# Mutating a minibinder against a YARHG domain-containing protein

A phenylalanine on one of the target's helices lay at the heart of the binding site, with a methionine and a tyrosine beside it and charged residues around them. The target was a YARHG domain-containing protein from Hyphomicrobiales, and the binder was a helical minibinder of 65 residues.

Target sequence: MKTGRFIALAGALLTFSSAAYADCYEVFGCTERDRFNFEQLANGPNCEFLYMMRNRIYQQHQYCFKTARAIATLGNDNCRFNDVNQVPLSGVERANAATILQVEHAKGCPE

Starting binder sequence: MKKLKKLAEKGKFEELLKELKKMPDYEAAEKALKILLKATKNKQKKMAIKFFLKLMKEYFERKSR

Folding the sequences together gives this model.
Amino acid sequence: MKTGRFIALAGALLTFSSAAYADCYEVFGCTERDRFNFEQLANGPNCEFLYMMRNRIYQQHQYCFKTARAIATLGNDNCRFNDVNQVPLSGVERANAATILQVEHAKGCPE
Amino acid sequence: MKKLKKLAEKGKFEELLKELKKMPDYEAAEKALKILLKATKNKQKKMAIKFFLKLMKEYFERKSR
């Protein structure tokens, strides 16, 4: 009885922490945890979805978008960081954002 | 629903998202998205529609605060 309560509480905290912020895609994984594969991105999502995927990473860290396209798509509600360099992305998130942008460029996606 | 189906078929996801945000609440957006999900067999479009369920839940939760 005593050890069961502690294990359950610890498990609930870990689950809440890992699920609260990251976007997770069936094919690619979670933006915070899994490195996205260039070829899978190039062969799957269209330009508009790639744009959303990339900017969601920044939105979830409260980036204040500057372009009209990003504001119209995702909004600036409760944004905090005006400087992209201050946005607290993890190394995995930075790599995923960069990979998605490289795919957008390779596909000739509009800016 | 005809407009939403056309946008999803054409992959016009930015416009689809804009139309979903005009709905009165999450329940309306969810109903529309579940209809789109049942109507499409394309794996990549299914992934986008499932993702929009999450986006719309967050959007309407922010509006209700």

However plausible they may look, the structures and binding effects described here were all predicted, and none was measured.

In the starting design, binder helix 4 lay across target Y25, F49, M52 and R56. Binder helix 2 and the loop before it met target N46, E48, R69 and T73. Each step mutated the best design so far and was compared with it.

## 1. F51L

F51L, in binder helix 4, gave a large predicted loss. The phenylalanine had rested against target D23, Y25, F49 and R56, whereas the leucine variant could not be placed reliably on the target. Leucine is hydrophobic but smaller and not aromatic, so the starting design may have depended on the ring to seat this helix. The mutation was not kept.

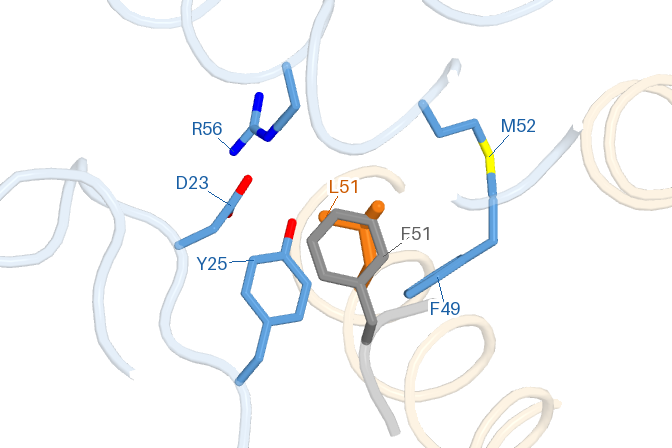
Binder mutation F51L, with the old side chain in gray, the new one in orange, and target D23, Y25, F49, M52 and R56 in blue. Only one of the repeated predictions is pictured each time, with dashes for its possible hydrogen bonds; a bond that most other predictions lack is treated as absent in the text.

## 2. F51N

With F51N at the same position, the modelled interaction became much weaker. The ring's contacts with target D23, Y25, F49 and R56 gave way to an uncertain binding arrangement. A short polar amide was probably a poor partner for this largely nonpolar patch, and the starting design remained the best so far.

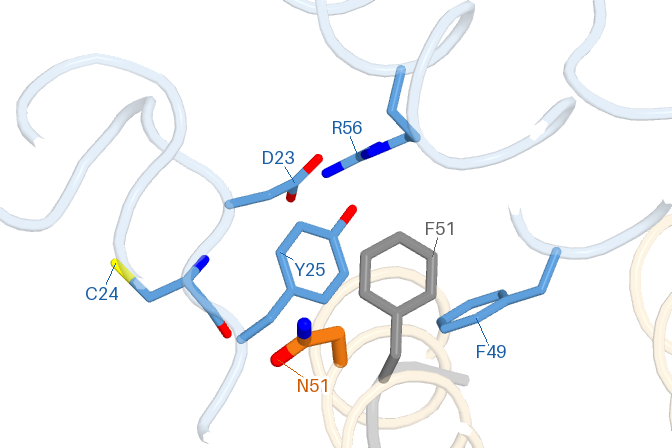
F51N, superimposed on the earlier design's pose, with target D23, C24, Y25, F49 and R56.

## 3. K21N

The modelled interface deteriorated sharply with K21N in helix 2. The lysine had donated a hydrogen bond to the backbone of target T73, and the asparagine variant had no dependable placement. Asparagine can also donate hydrogen bonds, but it may have been too short to span this gap. K21 stayed.

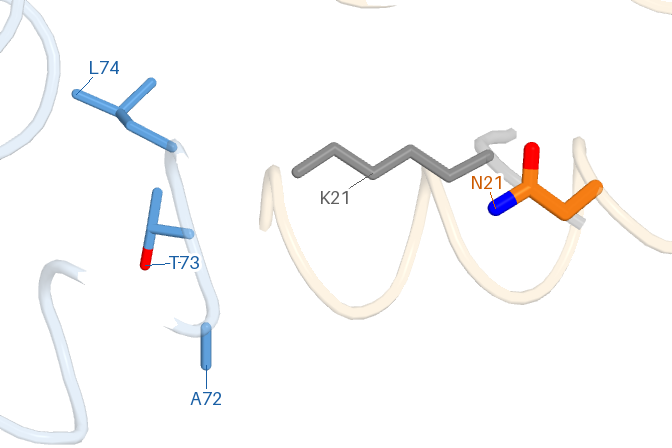
K21N, overlaid on the earlier design's pose, with target A72, T73 and L74.

## 4. L17V

L17V, a turn earlier in helix 2, produced a predicted gain. Leucine had leaned on target T73, while valine only grazed M52 and T73, and binder F51 lost its contact with target D23. Reduced contact did not explain the improvement, although a smaller side chain may have let the helix settle more comfortably. L17V was carried forward.

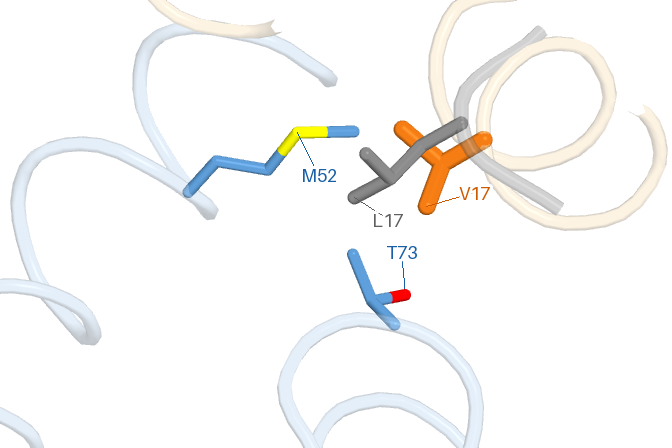
L17V beside target M52 and T73.

## 5. K21T/K43Y

Together, K21T in helix 2 and K43Y in helix 4 caused a large predicted loss. Binder K21 had been hydrogen-bonded to the backbone of target A72 and T73, and K43 had only brushed target V27. The double mutant could not be positioned with confidence. Shortening residue 21 was a plausible cause given step 3, but the tyrosine's share could not be separated. Neither mutation was kept.

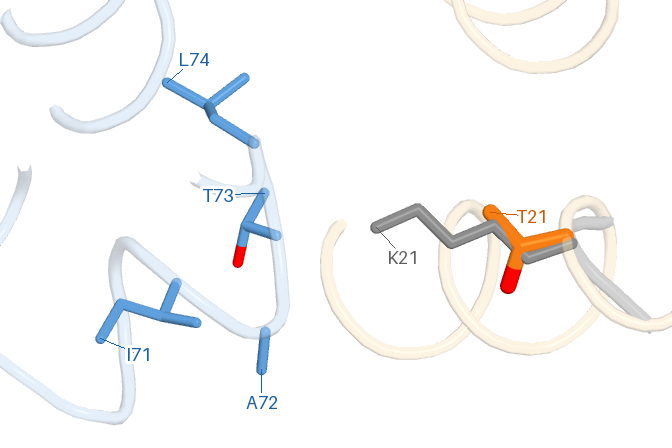
K21T, with the variant set on the earlier design's pose, near target I71, A72, T73 and L74.

## 6. K54R

K54R in helix 4 left the modelled interaction essentially unchanged. Arginine preserved the salt bridge to target D23. It lacked the lysine's hydrogen bonds to the backbone of target Y21 and A22, but also its close approach to the positive target R56. These effects may have cancelled, and the best design so far retained lysine.

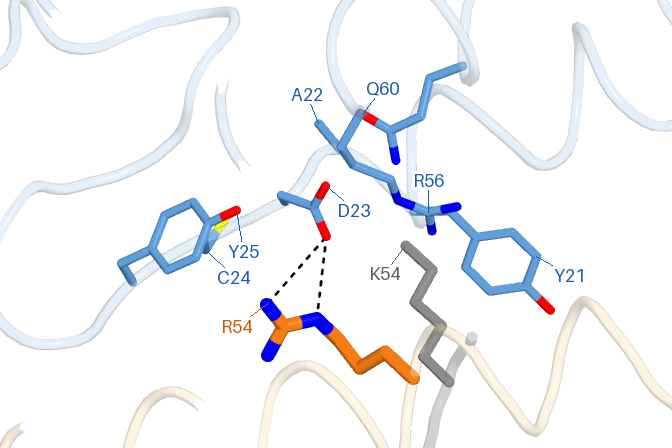
K54R among target Y21, A22, D23, C24, Y25, R56 and Q60.

## 7. V17I/F51Y

V17I/F51Y made the modelled interaction far weaker. Binder V17 had lightly touched target M52 and T73, and F51 had nestled among target Y25, F49, M52 and R56. No trustworthy arrangement emerged for the variant. Extra bulk at 17 or the cost of burying a hydroxyl at 51 could have been responsible, but neither was tested alone. Both were discarded.

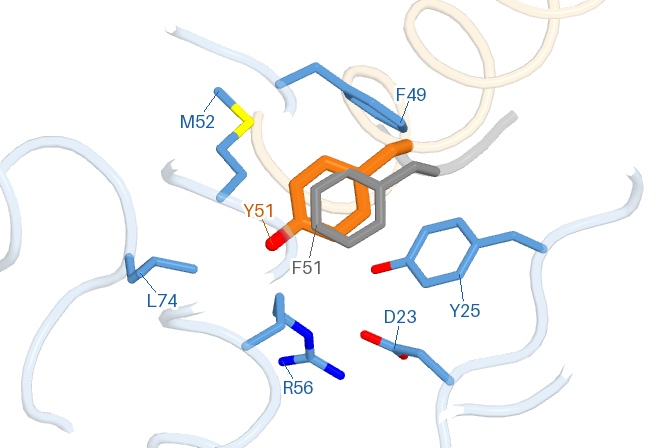
F51Y with target D23, Y25, F49, M52, R56 and L74.

## 8. E14L

A predicted loss followed E14L, near the start of helix 2. The glutamate had touched target E48, M52 and R69 and formed a salt bridge with R69, despite lying near the like charge of E48. Leucine kept the backbone hydrogen bond to E48 and extended the packing to target Y51 and T73, but could not form the salt bridge. The charge pair was apparently worth more than the added nonpolar contact, and E14 stayed.

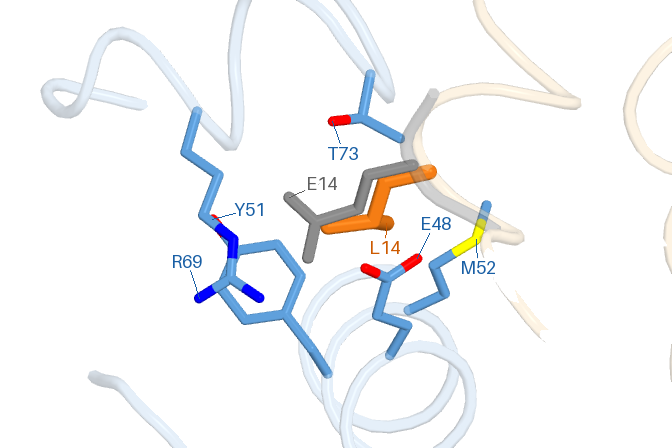
E14L with target E48, Y51, M52, R69 and T73.

## 9. F52I

The modelled interface improved with F52I in helix 4. Phenylalanine had pressed against target M52, which isoleucine scarcely reached, and binder K54 lost its hydrogen bond to the backbone of target A22. These contacts offered no clear reason for the gain, though relief of crowding was one possibility. F52I joined L17V in the best design so far.

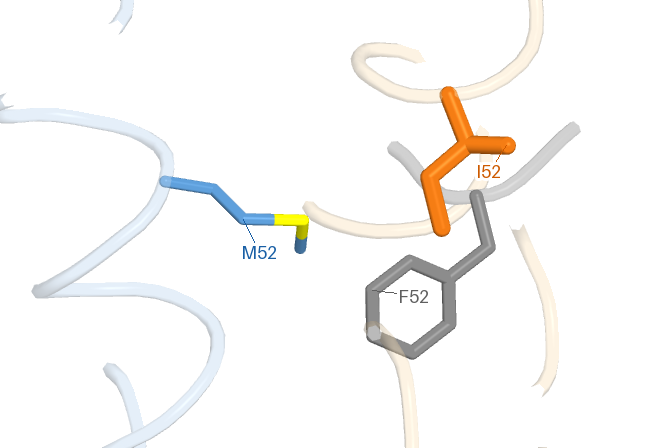
Binder F52I next to target M52.

## 10. K18Q

K18Q in helix 2 made no appreciable difference to the prediction. Lysine and glutamine alike only skimmed target A72, suggesting that the charge at this peripheral position contributed little. The mutation was not adopted.

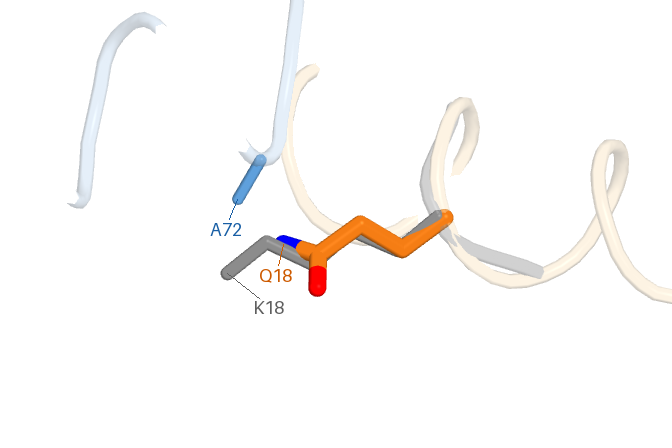
K18Q near target A72.

## 11. A48Q

A48Q in helix 4 led to a large predicted loss. Both alanine and glutamine lay against target F49, but in the variant binder F13 lost its contact with target M52. The longer, polar side chain may have fitted poorly in a tight space and disturbed the neighboring packing. Alanine was retained.

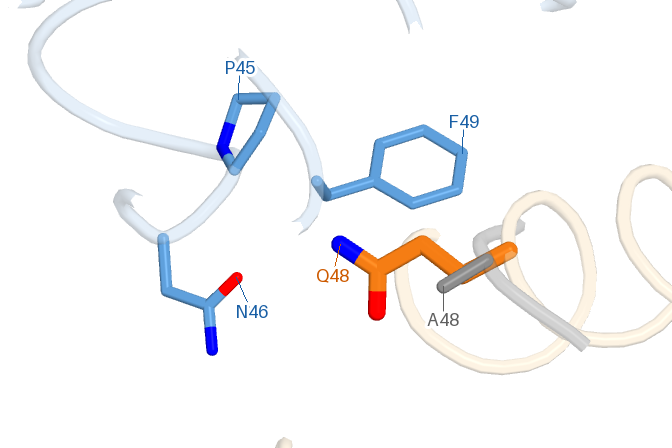
A48Q with target P45, N46 and F49.

## 12. K12R

After K12R, in the loop before helix 2, the modelled interaction was about as strong as before. Each side chain made only marginal contact with target E48, and neither formed a salt bridge with it. Exchanging one positive residue for another seemed to matter little here, so K12 remained.

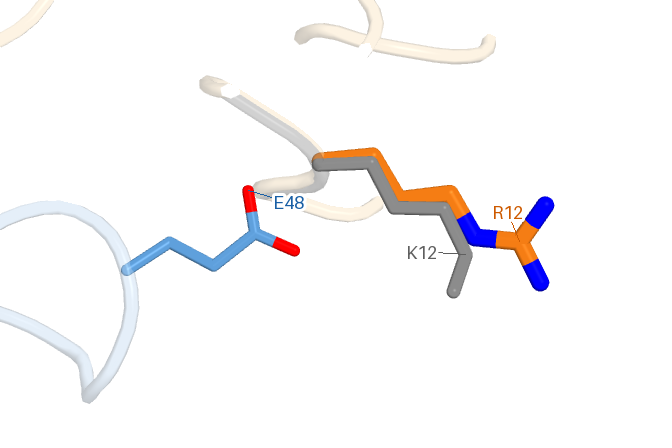
K12R near target E48.

## 13. M47V

M47V in helix 4 weakened the modelled interaction. Methionine had stretched across target Y25, V27, F28 and F49, whereas valine reached only F49. A long, flexible side chain probably served to link the target's loop with its helix, which a short, branched one could not do. M47 was kept.

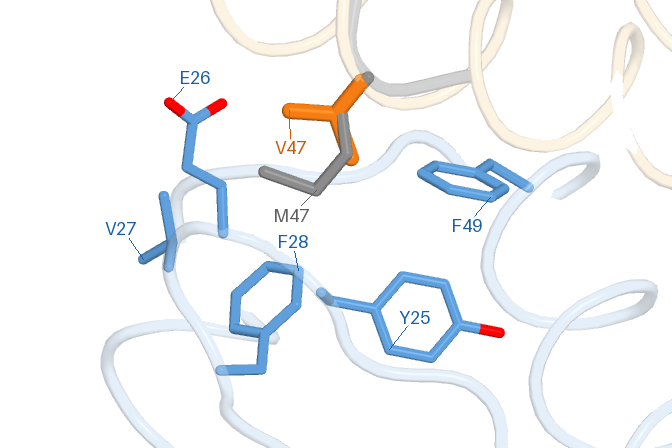
M47V with target Y25, E26, V27, F28 and F49.

## 14. K21I

With K21I in helix 2, the modelled interface deteriorated greatly. The lysine's hydrogen bonds to the backbone of target A72 and T73 disappeared, and isoleucine made no lasting contact in their place. Along with the asparagine and threonine variants, this suggested that the position needed both reach and a hydrogen-bond donor. The mutation was dropped.

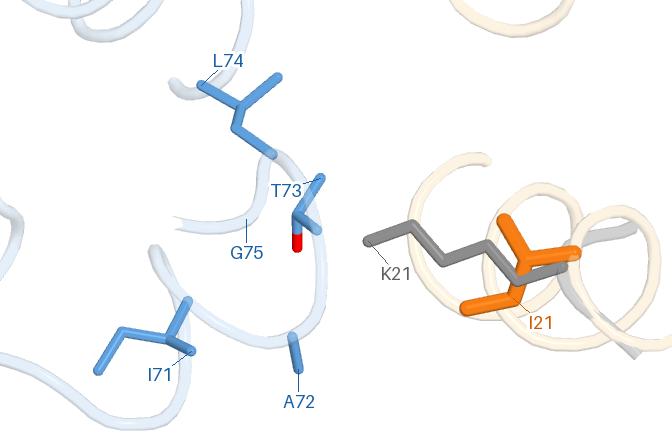
K21I with target I71, A72, T73, L74 and G75.

## 15. K43E

The charge reversal K43E in helix 4 brought neither a predicted gain nor a loss. Lysine had made glancing contact with target E26, and glutamate had no consistent partner. The position was probably too loosely engaged for its charge to count, and the best design so far kept K43.

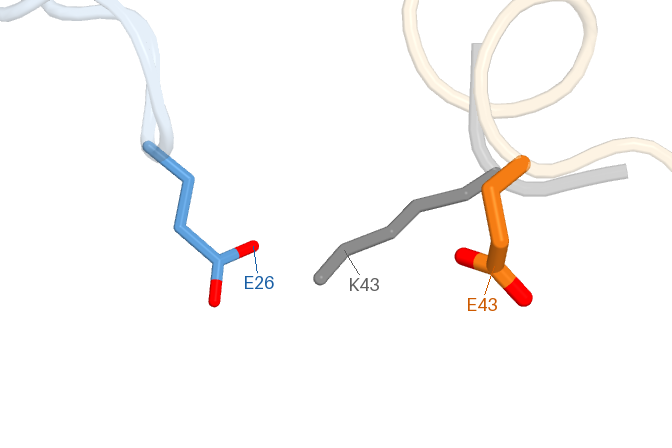
K43E near target E26.

## 16. R62L

R62L, near the end of helix 4, resulted in a large predicted loss. Arginine had lain against target D77 and formed a salt bridge with it, while leucine held no persistent contact with the target. The charge pair may have tethered this end of the helix, a role unavailable to a nonpolar residue. R62 stayed.

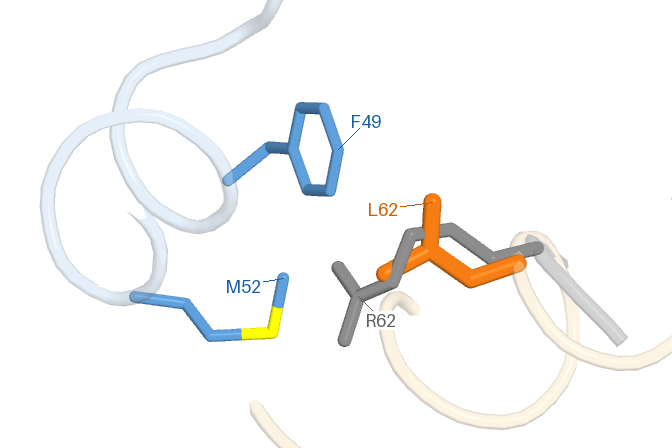
R62L, with the old binder superimposed on the new pose and target F49 and M52 drawn.

## 17. F51L/K54R

Combining F51L and K54R in helix 4 made the modelled interaction stronger. Leucine met target Y25, F49, M52 and R56, just as phenylalanine had. Arginine, like lysine, paired with target D23 while lying close to R56. Elsewhere, binder F13, K43 and Q44 gained contacts with target E48, V27 and P45, respectively, and binder K21 lost its hydrogen bond to the backbone of target T73.

These scattered changes suggested a small shift in how the binder sat. F51L had given a large predicted loss in step 1, and K54R had been neutral in step 6, so the result apparently depended on context. Leucine might have been accommodated by R54, by the earlier L17V and F52I, or by some combination. Neither new mutation could be credited alone, and both were carried forward.

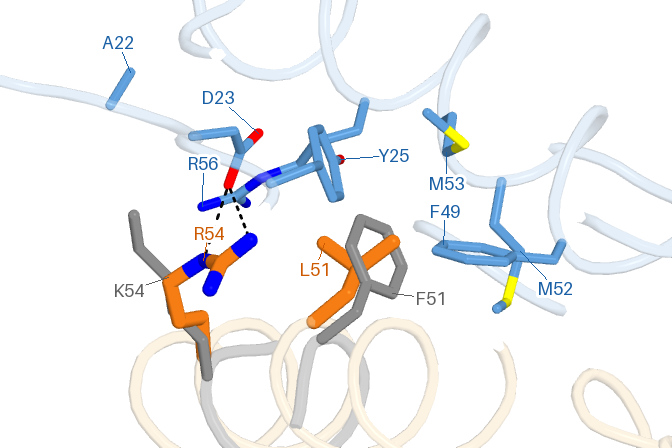
F51L/K54R with target A22, D23, Y25, F49, M52, M53 and R56.

## 18. L51K

L51K in helix 4 gave a large predicted loss. Leucine had sat against target Y25, F49, M52 and R56, whereas the lysine variant found no reliable placement on the target. A positive charge was probably costly to bury in this mostly nonpolar patch, and it may also have been repelled by target R56. The best design so far kept L51.

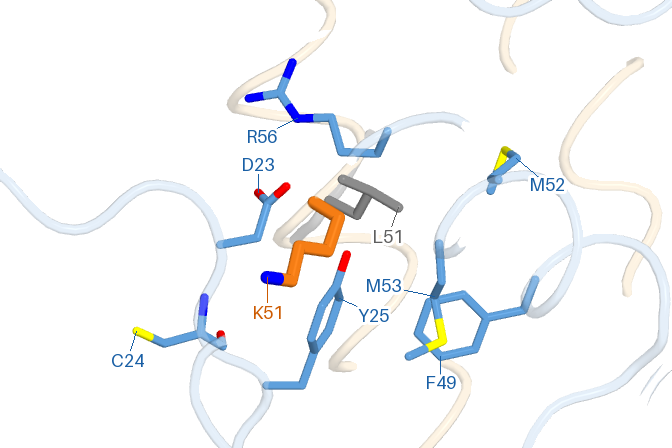
L51K, superimposed on the earlier design's pose, with target D23, C24, Y25, F49, M52, M53 and R56.

## The final design

The best design overall came from step 17 and carried L17V/F51L/F52I/K54R. It showed a large predicted gain over the starting design, and its interface was modelled with confidence.

Final binder sequence: MKKLKKLAEKGKFEELVKELKKMPDYEAAEKALKILLKATKNKQKKMAIKLILRLMKEYFERKSR

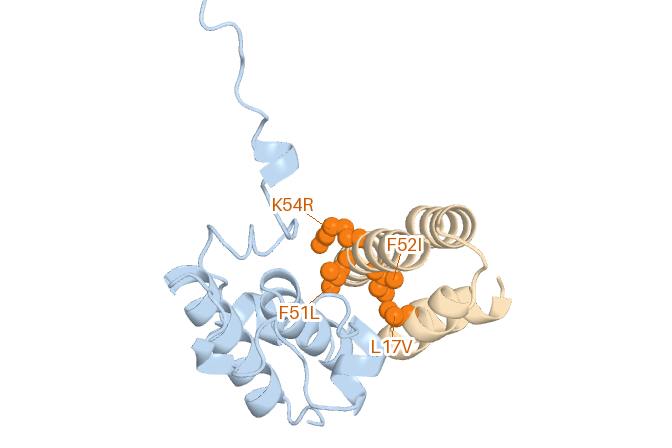
The whole final complex, with the target in pale blue, the binder in pale orange, and the side chains that differ from the start as orange spheres.

## What this target wants from a binder

The predictions favored a hydrophobic face over target Y25, F49 and M52. On the binder, this comprised F13, a long and flexible M47 that also reached target V27 and F28, a small A48, and a nonpolar residue at 51. Larger was not always better, since valine outperformed leucine at 17 and isoleucine outperformed phenylalanine at 52. Leucine at 51 was favored only alongside V17, I52 and R54.

Around that face, the predictions favored polar side chains with the length and charge to meet specific partners: binder E14 with target R69, K21 with the target backbone around A72, and R62 with target D77. Either lysine or arginine at binder position 54 paired with target D23. The salt bridge from binder E58 to target R56 and the backbone hydrogen bonds to target N46 and E48 were present in both the starting and final designs, although their importance was not tested. Binder positions 12, 18 and 43 tolerated the single mutations tried.

The predictions argued against asparagine or lysine at 51, a bulky polar residue at 48, shorter side chains at 21 or 47, and trading the salt bridges at 14 or 62 for leucine.